User: The target is a DUF4404 domain-containing protein from Alphaproteobacteria, and the site is a mostly helical surface. My binder is a nanobody, numbered sequentially along its chain rather than by an antibody scheme.

Target: MKQALDLLLSTLKKLEKTSKTDDITKLEEEISLIIKDLTSSLAENKYSKDDDLKSRIGELGEVIKNLNKNHEKQSKVLEEFMKYIKDRKIN

Starting nanobody: QVQLQESGGGLVQAGGSLRLSCKASGIILSQSTMTWYRQAPGKERELVALIHNDGYPRTVDSVKGRFTISRDNVQNTVYLEMNNLKPEDTAVYYCNAQPDDSLDSYWGQGTQVTVSS

This is the structural model for those sequences.
Amino acid sequence: MKQALDLLLSTLKKLEKTSKTDDITKLEEEISLIIKDLTSSLAENKYSKDDDLKSRIGELGEVIKNLNKNHEKQSKVLEEFMKYIKDRKIN
Amino acid sequence: QVQLQESGGGLVQAGGSLRLSCKASGIILSQSTMTWYRQAPGKERELVALIHNDGYPRTVDSVKGRFTISRDNVQNTVYLEMNNLKPEDTAVYYCNAQPDDSLDSYWGQGTQVTVSS
Repeated sequence: MKQALDLLLSTLKKLEKTSKTDDITKLEEEISLIIKDLTSSLAENKYSKDDDLKSRIGELGEVIKNLNKNHEKQSKVLEEFMKYIKDRKIN
Repeated sequence: QVQLQESGGGLVQAGGSLRLSCKASGIILSQSTMTWYRQAPGKERELVALIHNDGYPRTVDSVKGRFTISRDNVQNTVYLEMNNLKPEDTAVYYCNAQPDDSLDSYWGQGTQVTVSS
């Protein structure tokens, strides 16, 4: 779970900075796969609720704010994921 | 300079197995995200599997349980083990590398996989 969150965070930071259309499409596909993996891990309860997890979720919220203008589709998918996280009382 | 060379493709009957290799030079695989893509004729390129710097493999649902991505940091090589192959798996398979500290990524030339019924 935490390793997948770290990958998601790093990939989103690259997406924010990437300007080439082909590279944007690649990163978006990778993000979708990582989110599927995270969602499966949450559904199977394969995680520990601790300060490290809360910190990564907090950082994810900040990265989502920075994506707004150029990545509306990904921002909406990520906001739905964050809502799913809140419903499971992980943060 | 970064170079990626795929190998191990070929013709195989349905139900068969292949192992693709992607040998890298000019990058450190343990500090990169390594990805396998495939592109069938007339279709868009699609993600198959990835392995990132923590070594955790991820695969798309359509190949889950049949394909396994792995990495050998000593040989600087990424593998795609493909089992129970189906005609739908017929495509050119491409290796991609993106170093953790770079916005650029690098592509191999591709290797053809053909699965006959």

How do they meet?

Model: Every structure and binding effect described here is computed, not measured. The target offers hydrophobic Leu7 and Leu33 among charged residues, including Lys14, Lys26, Glu30 and Asp37. The nanobody meets them with its three CDR loops and part of its framework. Each mutant is built on and compared with the reference, the best design so far.

User: Does R58K reduce the binder's predicted affinity?

Model: Yes, it reduces it in the prediction. Binder Arg58, in CDR2, lies against target Ala4 and Leu33 and forms a salt bridge with Asp37. Lysine keeps the charge, but the mutant has no reliable pose. Arginine's longer reach and flat guanidinium group may matter here.

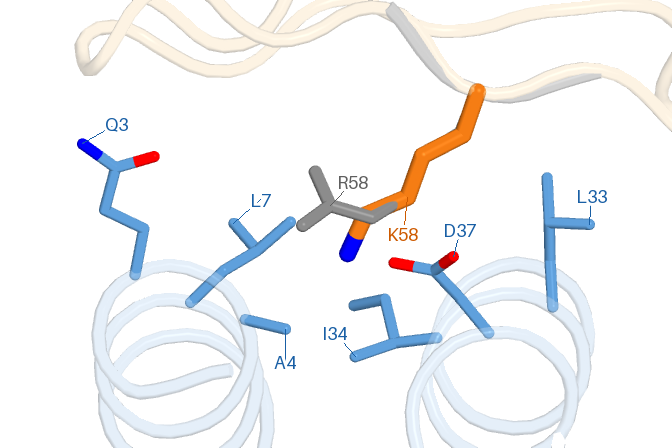
R58K overlaid on the reference pose, with the old side chain gray, the new one orange, and target residues, including Leu33 and Asp37, blue. Throughout, dashed lines are the polar contacts of just the one model drawn; the text follows the consensus of the predictions, so the two can differ.

User: Tell me whether T35R+S102L improves the modelled affinity.

Model: No, modelled affinity drops. In the binder, CDR1's Thr35 hydrogen-bonds to target Glu30, while CDR3's Ser102 only grazes target Lys14. Arginine might seem a natural partner for glutamate, but this mutant cannot be placed with confidence. Crowding is possible, though neither substitution can be blamed alone.

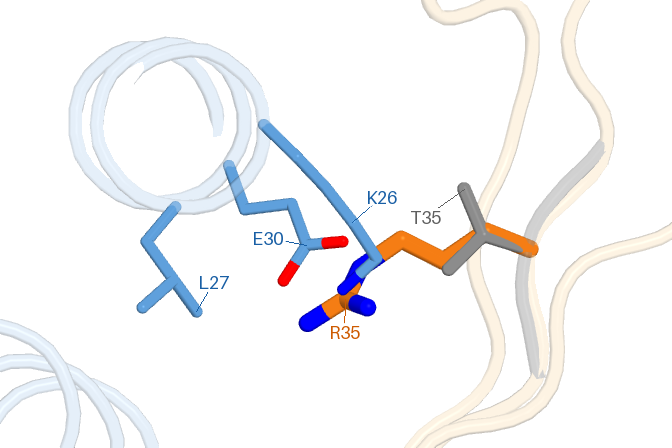
T35R overlaid on the reference pose, near target Lys26, Leu27 and Glu30.

User: Would you expect Q98N to help the binder engage the target?

Model: Yes, it is predicted to help, and this mutant becomes the reference. Binder Gln98, in CDR3, rests against target Lys14, whereas the shorter asparagine hydrogen-bonds to target Lys26. Binder Thr35 and Trp107 also gain packing against target Glu30 and Lys26, respectively, suggesting a closer fit nearby.

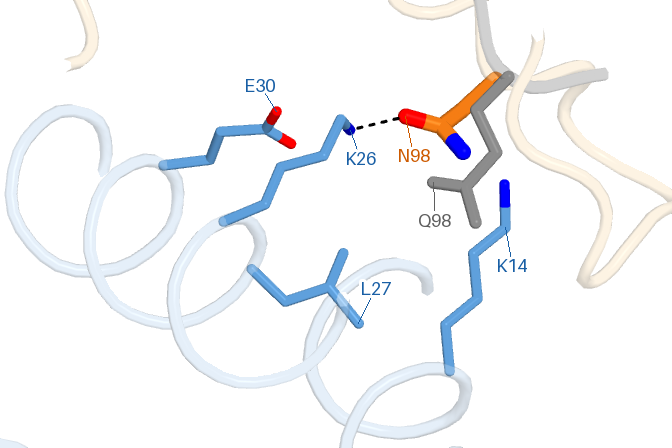
Q98N among target Lys14, Lys26, Leu27 and Glu30.

User: True or false: compared with the reference, T35Y+S105Y changes predicted binding very little.

Model: False; predicted binding deteriorates sharply. Binder Thr35 sits against target Glu30, and CDR3's Ser105 lightly brushes target Asp23 and Lys26. With both tyrosines, no dependable pose emerges. There may be too little room for an aromatic ring at one or both positions.

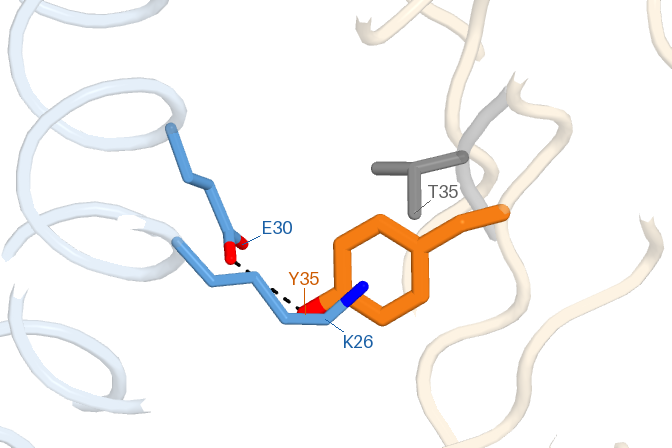
T35Y beside target Lys26 and Glu30.

User: True or false: R58K, now alongside Asn98, would outperform the reference in modelled binding.

Model: False, it is predicted to underperform badly. Binder Arg58 still touches target Leu33 and pairs with Asp37 in the reference, and the lysine mutant again lacks a trustworthy pose. Positive charge alone appears insufficient in either background.

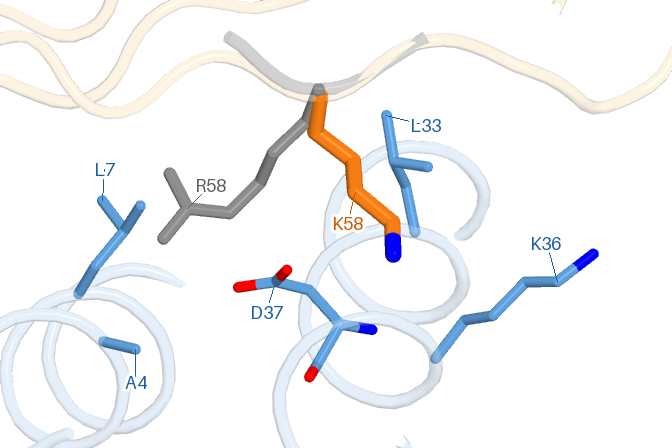
R58K overlaid on the reference pose, near target Leu33, Lys36 and Asp37.

User: Does H52S reduce the computed affinity?

Model: No, computed affinity rises, and Ser52 joins Asn98 in the reference. Both histidine and serine at this CDR2 position contact target Leu7. Binder Leu47, in the framework, gains a backbone hydrogen bond to target Glu29, so removing the ring may let the nanobody settle more snugly.

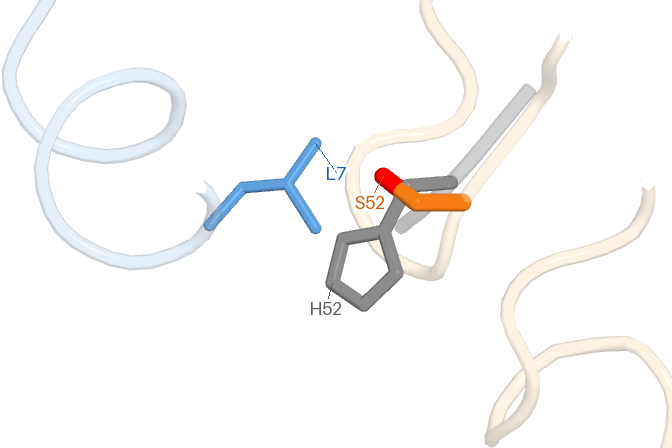
H52S beside target Leu7.

User: Does S52T improve the predicted affinity?

Model: No, predicted affinity drops steeply. Binder Ser52 lies against target Leu7, and adding a methyl group leaves the complex without a convincing pose. Size alone is a poor explanation, since the larger histidine is accommodated. Threonine's branching next to the backbone may be the difficulty.

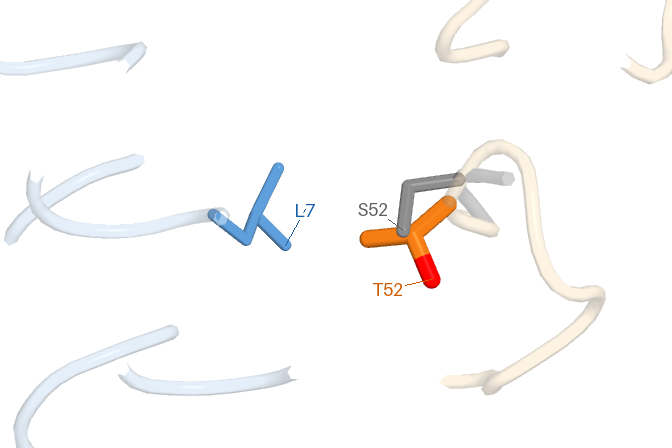
S52T overlaid on the reference pose, beside target Leu7.

User: Would you expect D100I to help engagement?

Model: No, it is expected to hinder engagement greatly. Binder Asp100, in CDR3, hardly reaches target Lys14, and the mutant's placement is uncertain. So faint a contact does not explain the loss. Aspartate might support the loop's shape or attract the lysine from a distance.

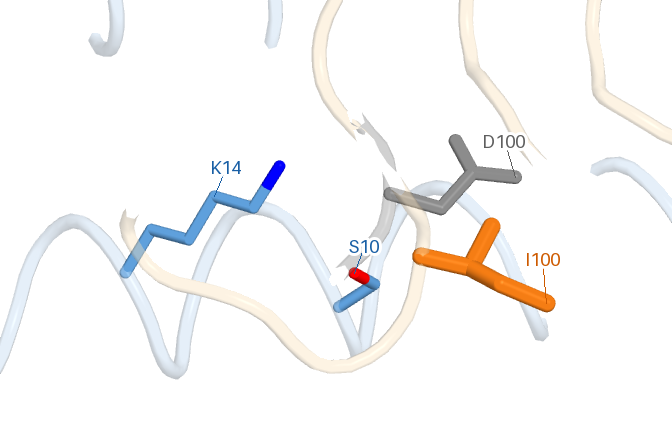
D100I near target Ser10 and Lys14.

User: True or false: S102A changes modelled binding very little.

Model: True, modelled binding is about the same, so the reference keeps Ser102. Both serine and alanine make a backbone hydrogen bond to target Lys14, which suggests the hydroxyl is dispensable. Binder Asp104 also comes close to the similarly charged target Asp23, without an evident net cost.

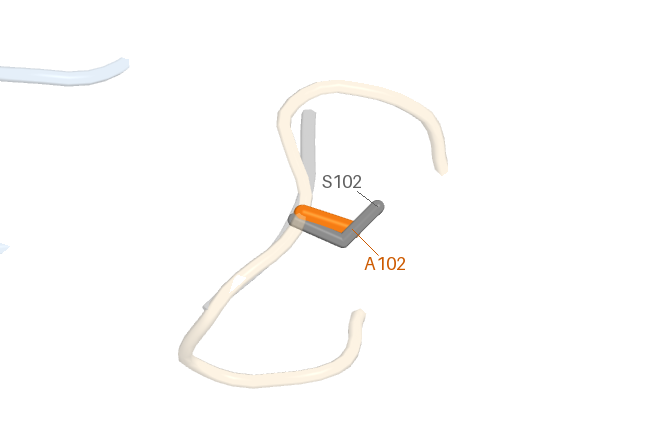
S102A, with no target residue close enough to be drawn.

User: True or false: S52L+S102D would outperform the reference in predicted binding.

Model: False, it is predicted to fall far short. Binder Ser52 contacts target Leu7, and binder Ser102 bonds through its backbone to target Lys14. Leucine beside leucine and aspartate beside lysine sound complementary, yet no reliable pose results. Leucine could fit poorly or aspartate could disturb CDR3; the pair does not separate these possibilities.

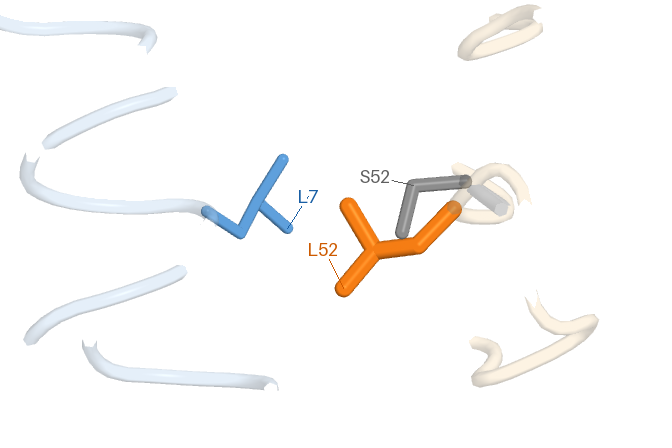
S52L overlaid on the reference pose, beside target Leu7.

User: Does N98W reduce the expected affinity?

Model: Yes, expected affinity falls. In the current reference, binder Asn98 hydrogen-bonds to target Lys14. Tryptophan instead spreads across target Lys14, Asp23, Lys26 and Leu27, and binder Asp104 gains a salt bridge with target Lys20. However, Lys14 also loses its backbone hydrogen bonds from binder Pro99 and Ser102 and its packing with Leu103. That network seems worth more than the added surface.

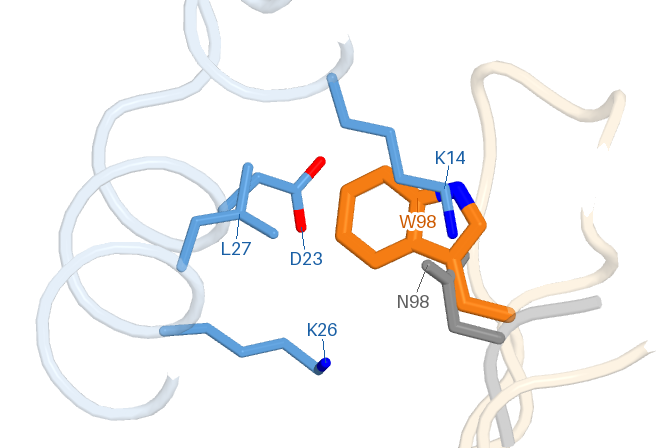
N98W among target Lys14, Asp23, Lys26 and Leu27.

User: Tell me whether D100E+L103H improves the computed affinity.

Model: No, computed affinity drops. Binder position 100 stays at the fringe of target Lys14. Farther along CDR3, Leu103 lies against target Lys14 and Lys17, but histidine keeps only Lys17. Binder Leu47 also loses its backbone bond to target Glu29. Leucine may better suit the lysines' hydrocarbon stems, though either substitution could contribute.

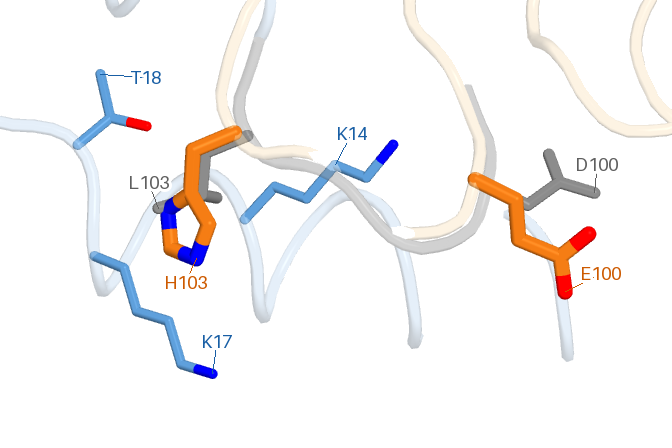
D100E+L103H near target Lys14, Lys17 and Thr18.

User: Would you expect P57A+S105N to help the binder engage?

Model: Yes, it is predicted to help, and both substitutions enter the reference. Binder Ser105 only skims target Lys26, whereas the longer asparagine rests against it and forms a hydrogen bond. CDR2 position 57 has no consistent target contact before or after. Nearby, binder Leu50 gains contact with target Leu7, and binder Asp54 gains a backbone bond to target Gln3 while approaching the like-charged Asp6. Removing proline may let CDR2 adjust, so the credit cannot be assigned to either substitution alone.

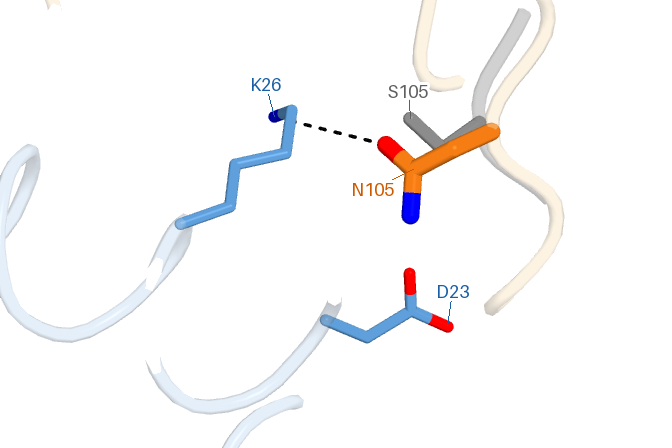
S105N beside target Asp23 and Lys26.

User: True or false: R58F changes predicted binding very little.

Model: False; predicted binding deteriorates. Phenylalanine keeps contact with target Leu33 and reaches Ile34, but gives up arginine's salt bridge with Asp37. Binder Tyr37 also loses its hydrogen bond to the backbone of target Lys26, and binder Leu47 its packing against target Glu30. Hydrophobic contact apparently does not repay those losses.

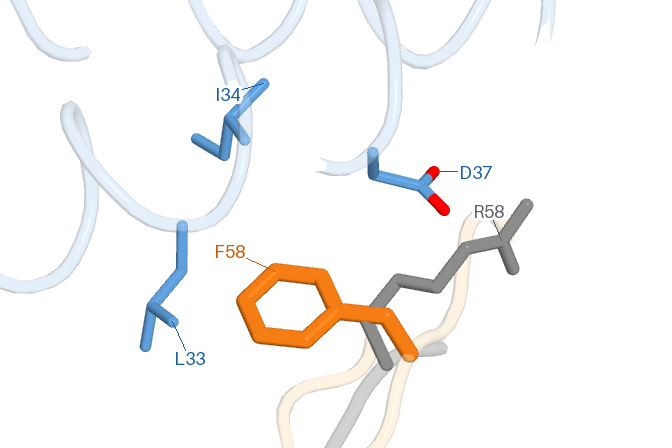
R58F near target Leu33, Ile34 and Asp37.

User: True or false: the reversion N98Q would outperform the reference in modelled binding.

Model: False, the two are predicted to roughly tie, and Asn98 stays. Glutamine still lies against target Lys14 but lacks asparagine's hydrogen bond to it. Asparagine's earlier advantage therefore seems to depend on the rest of the binder, for reasons the contacts leave unclear.

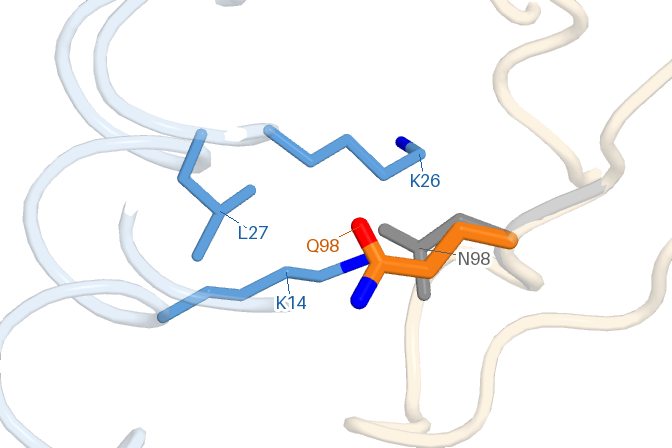
N98Q near target Lys14, Lys26 and Leu27.

User: Does L103F reduce the predicted affinity?

Model: Yes, predicted affinity is lower. Phenylalanine touches target Lys14 and Lys17, just as leucine does, but binder Asp100 loses the backbone hydrogen bond it now makes to Lys14. The rigid ring may shift the loop around that lysine.

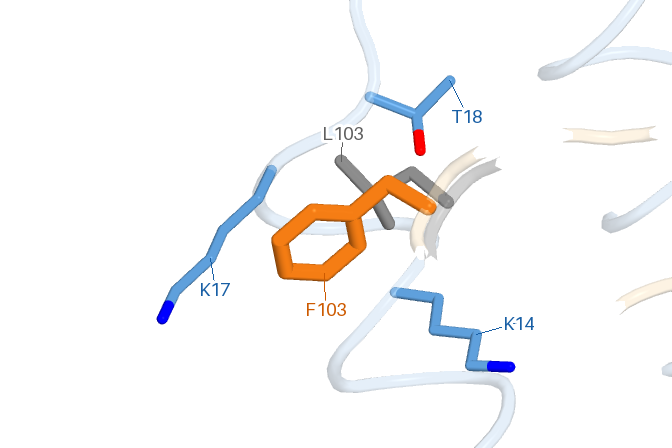
L103F beside target Lys14, Lys17 and Thr18.

User: Does T33A+N105D improve the modelled affinity?

Model: No, modelled affinity drops. Binder position 33, in CDR1, only grazes target Leu7 either way. Binder Asp105 trades asparagine's hydrogen bond for a salt bridge with target Lys26, but brings negative charge close to target Asp23. Binder Asn98 gains a backbone bond to target Lys14, while binder Leu47 and Asp100 lose theirs to the target and Leu50 leaves target Leu7. Repulsion may offset the salt bridge, although T33A could also contribute.

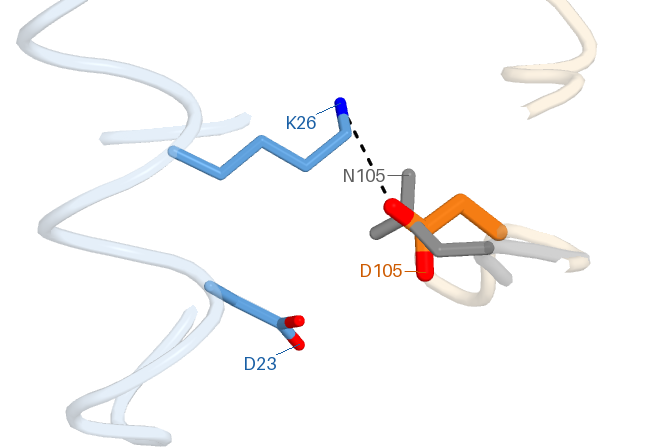
N105D beside target Asp23 and Lys26.

User: Which design comes out best overall?

Model: The one carrying H52S+P57A+Q98N+S105N. It is predicted to bind far better than the starting nanobody, with moderate confidence in the modelled interface.

Final nanobody: QVQLQESGGGLVQAGGSLRLSCKASGIILSQSTMTWYRQAPGKERELVALISNDGYARTVDSVKGRFTISRDNVQNTVYLEMNNLKPEDTAVYYCNANPDDSLDNYWGQGTQVTVSS

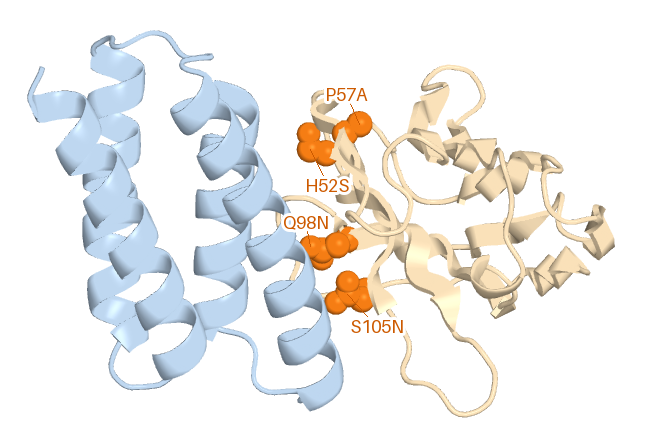
The whole final complex, with the target pale blue, the binder pale orange and the side chains that differ from the start as orange spheres.

User: What does this target want from a binder?

Model: The predictions favor arginine at binder position 58, covering target Leu33 while pairing with Asp37, and serine at 52 beside target Leu7. In CDR3, they favor backbone hydrogen bonds around target Lys14, with an amide side chain at 98 and leucine at 103. Neutral Asn105, tested together with Ala57, appears to suit target Lys26.

Binder Thr35, Tyr37, Leu47 and Leu50 form the contact around target Glu30. Binder Tyr56 hydrogen-bonds to target Asp37, binder Asp61 pairs with target Lys36, and binder Asn96 and Trp107 meet target Lys26. Apart from Thr35, these are never varied, so their importance is inferred from contacts alone.

The predictions disfavor lysine or phenylalanine at 58, threonine at 52, isoleucine at 100, tryptophan at 98 and phenylalanine at 103. Bulky residues at 35, leucine at 52, and tyrosine or aspartate at 105 are also suspect, though seen only in paired substitutions. Overall, they favor modest polar side chains that preserve the bonds around the target's lysines over added bulk or charge.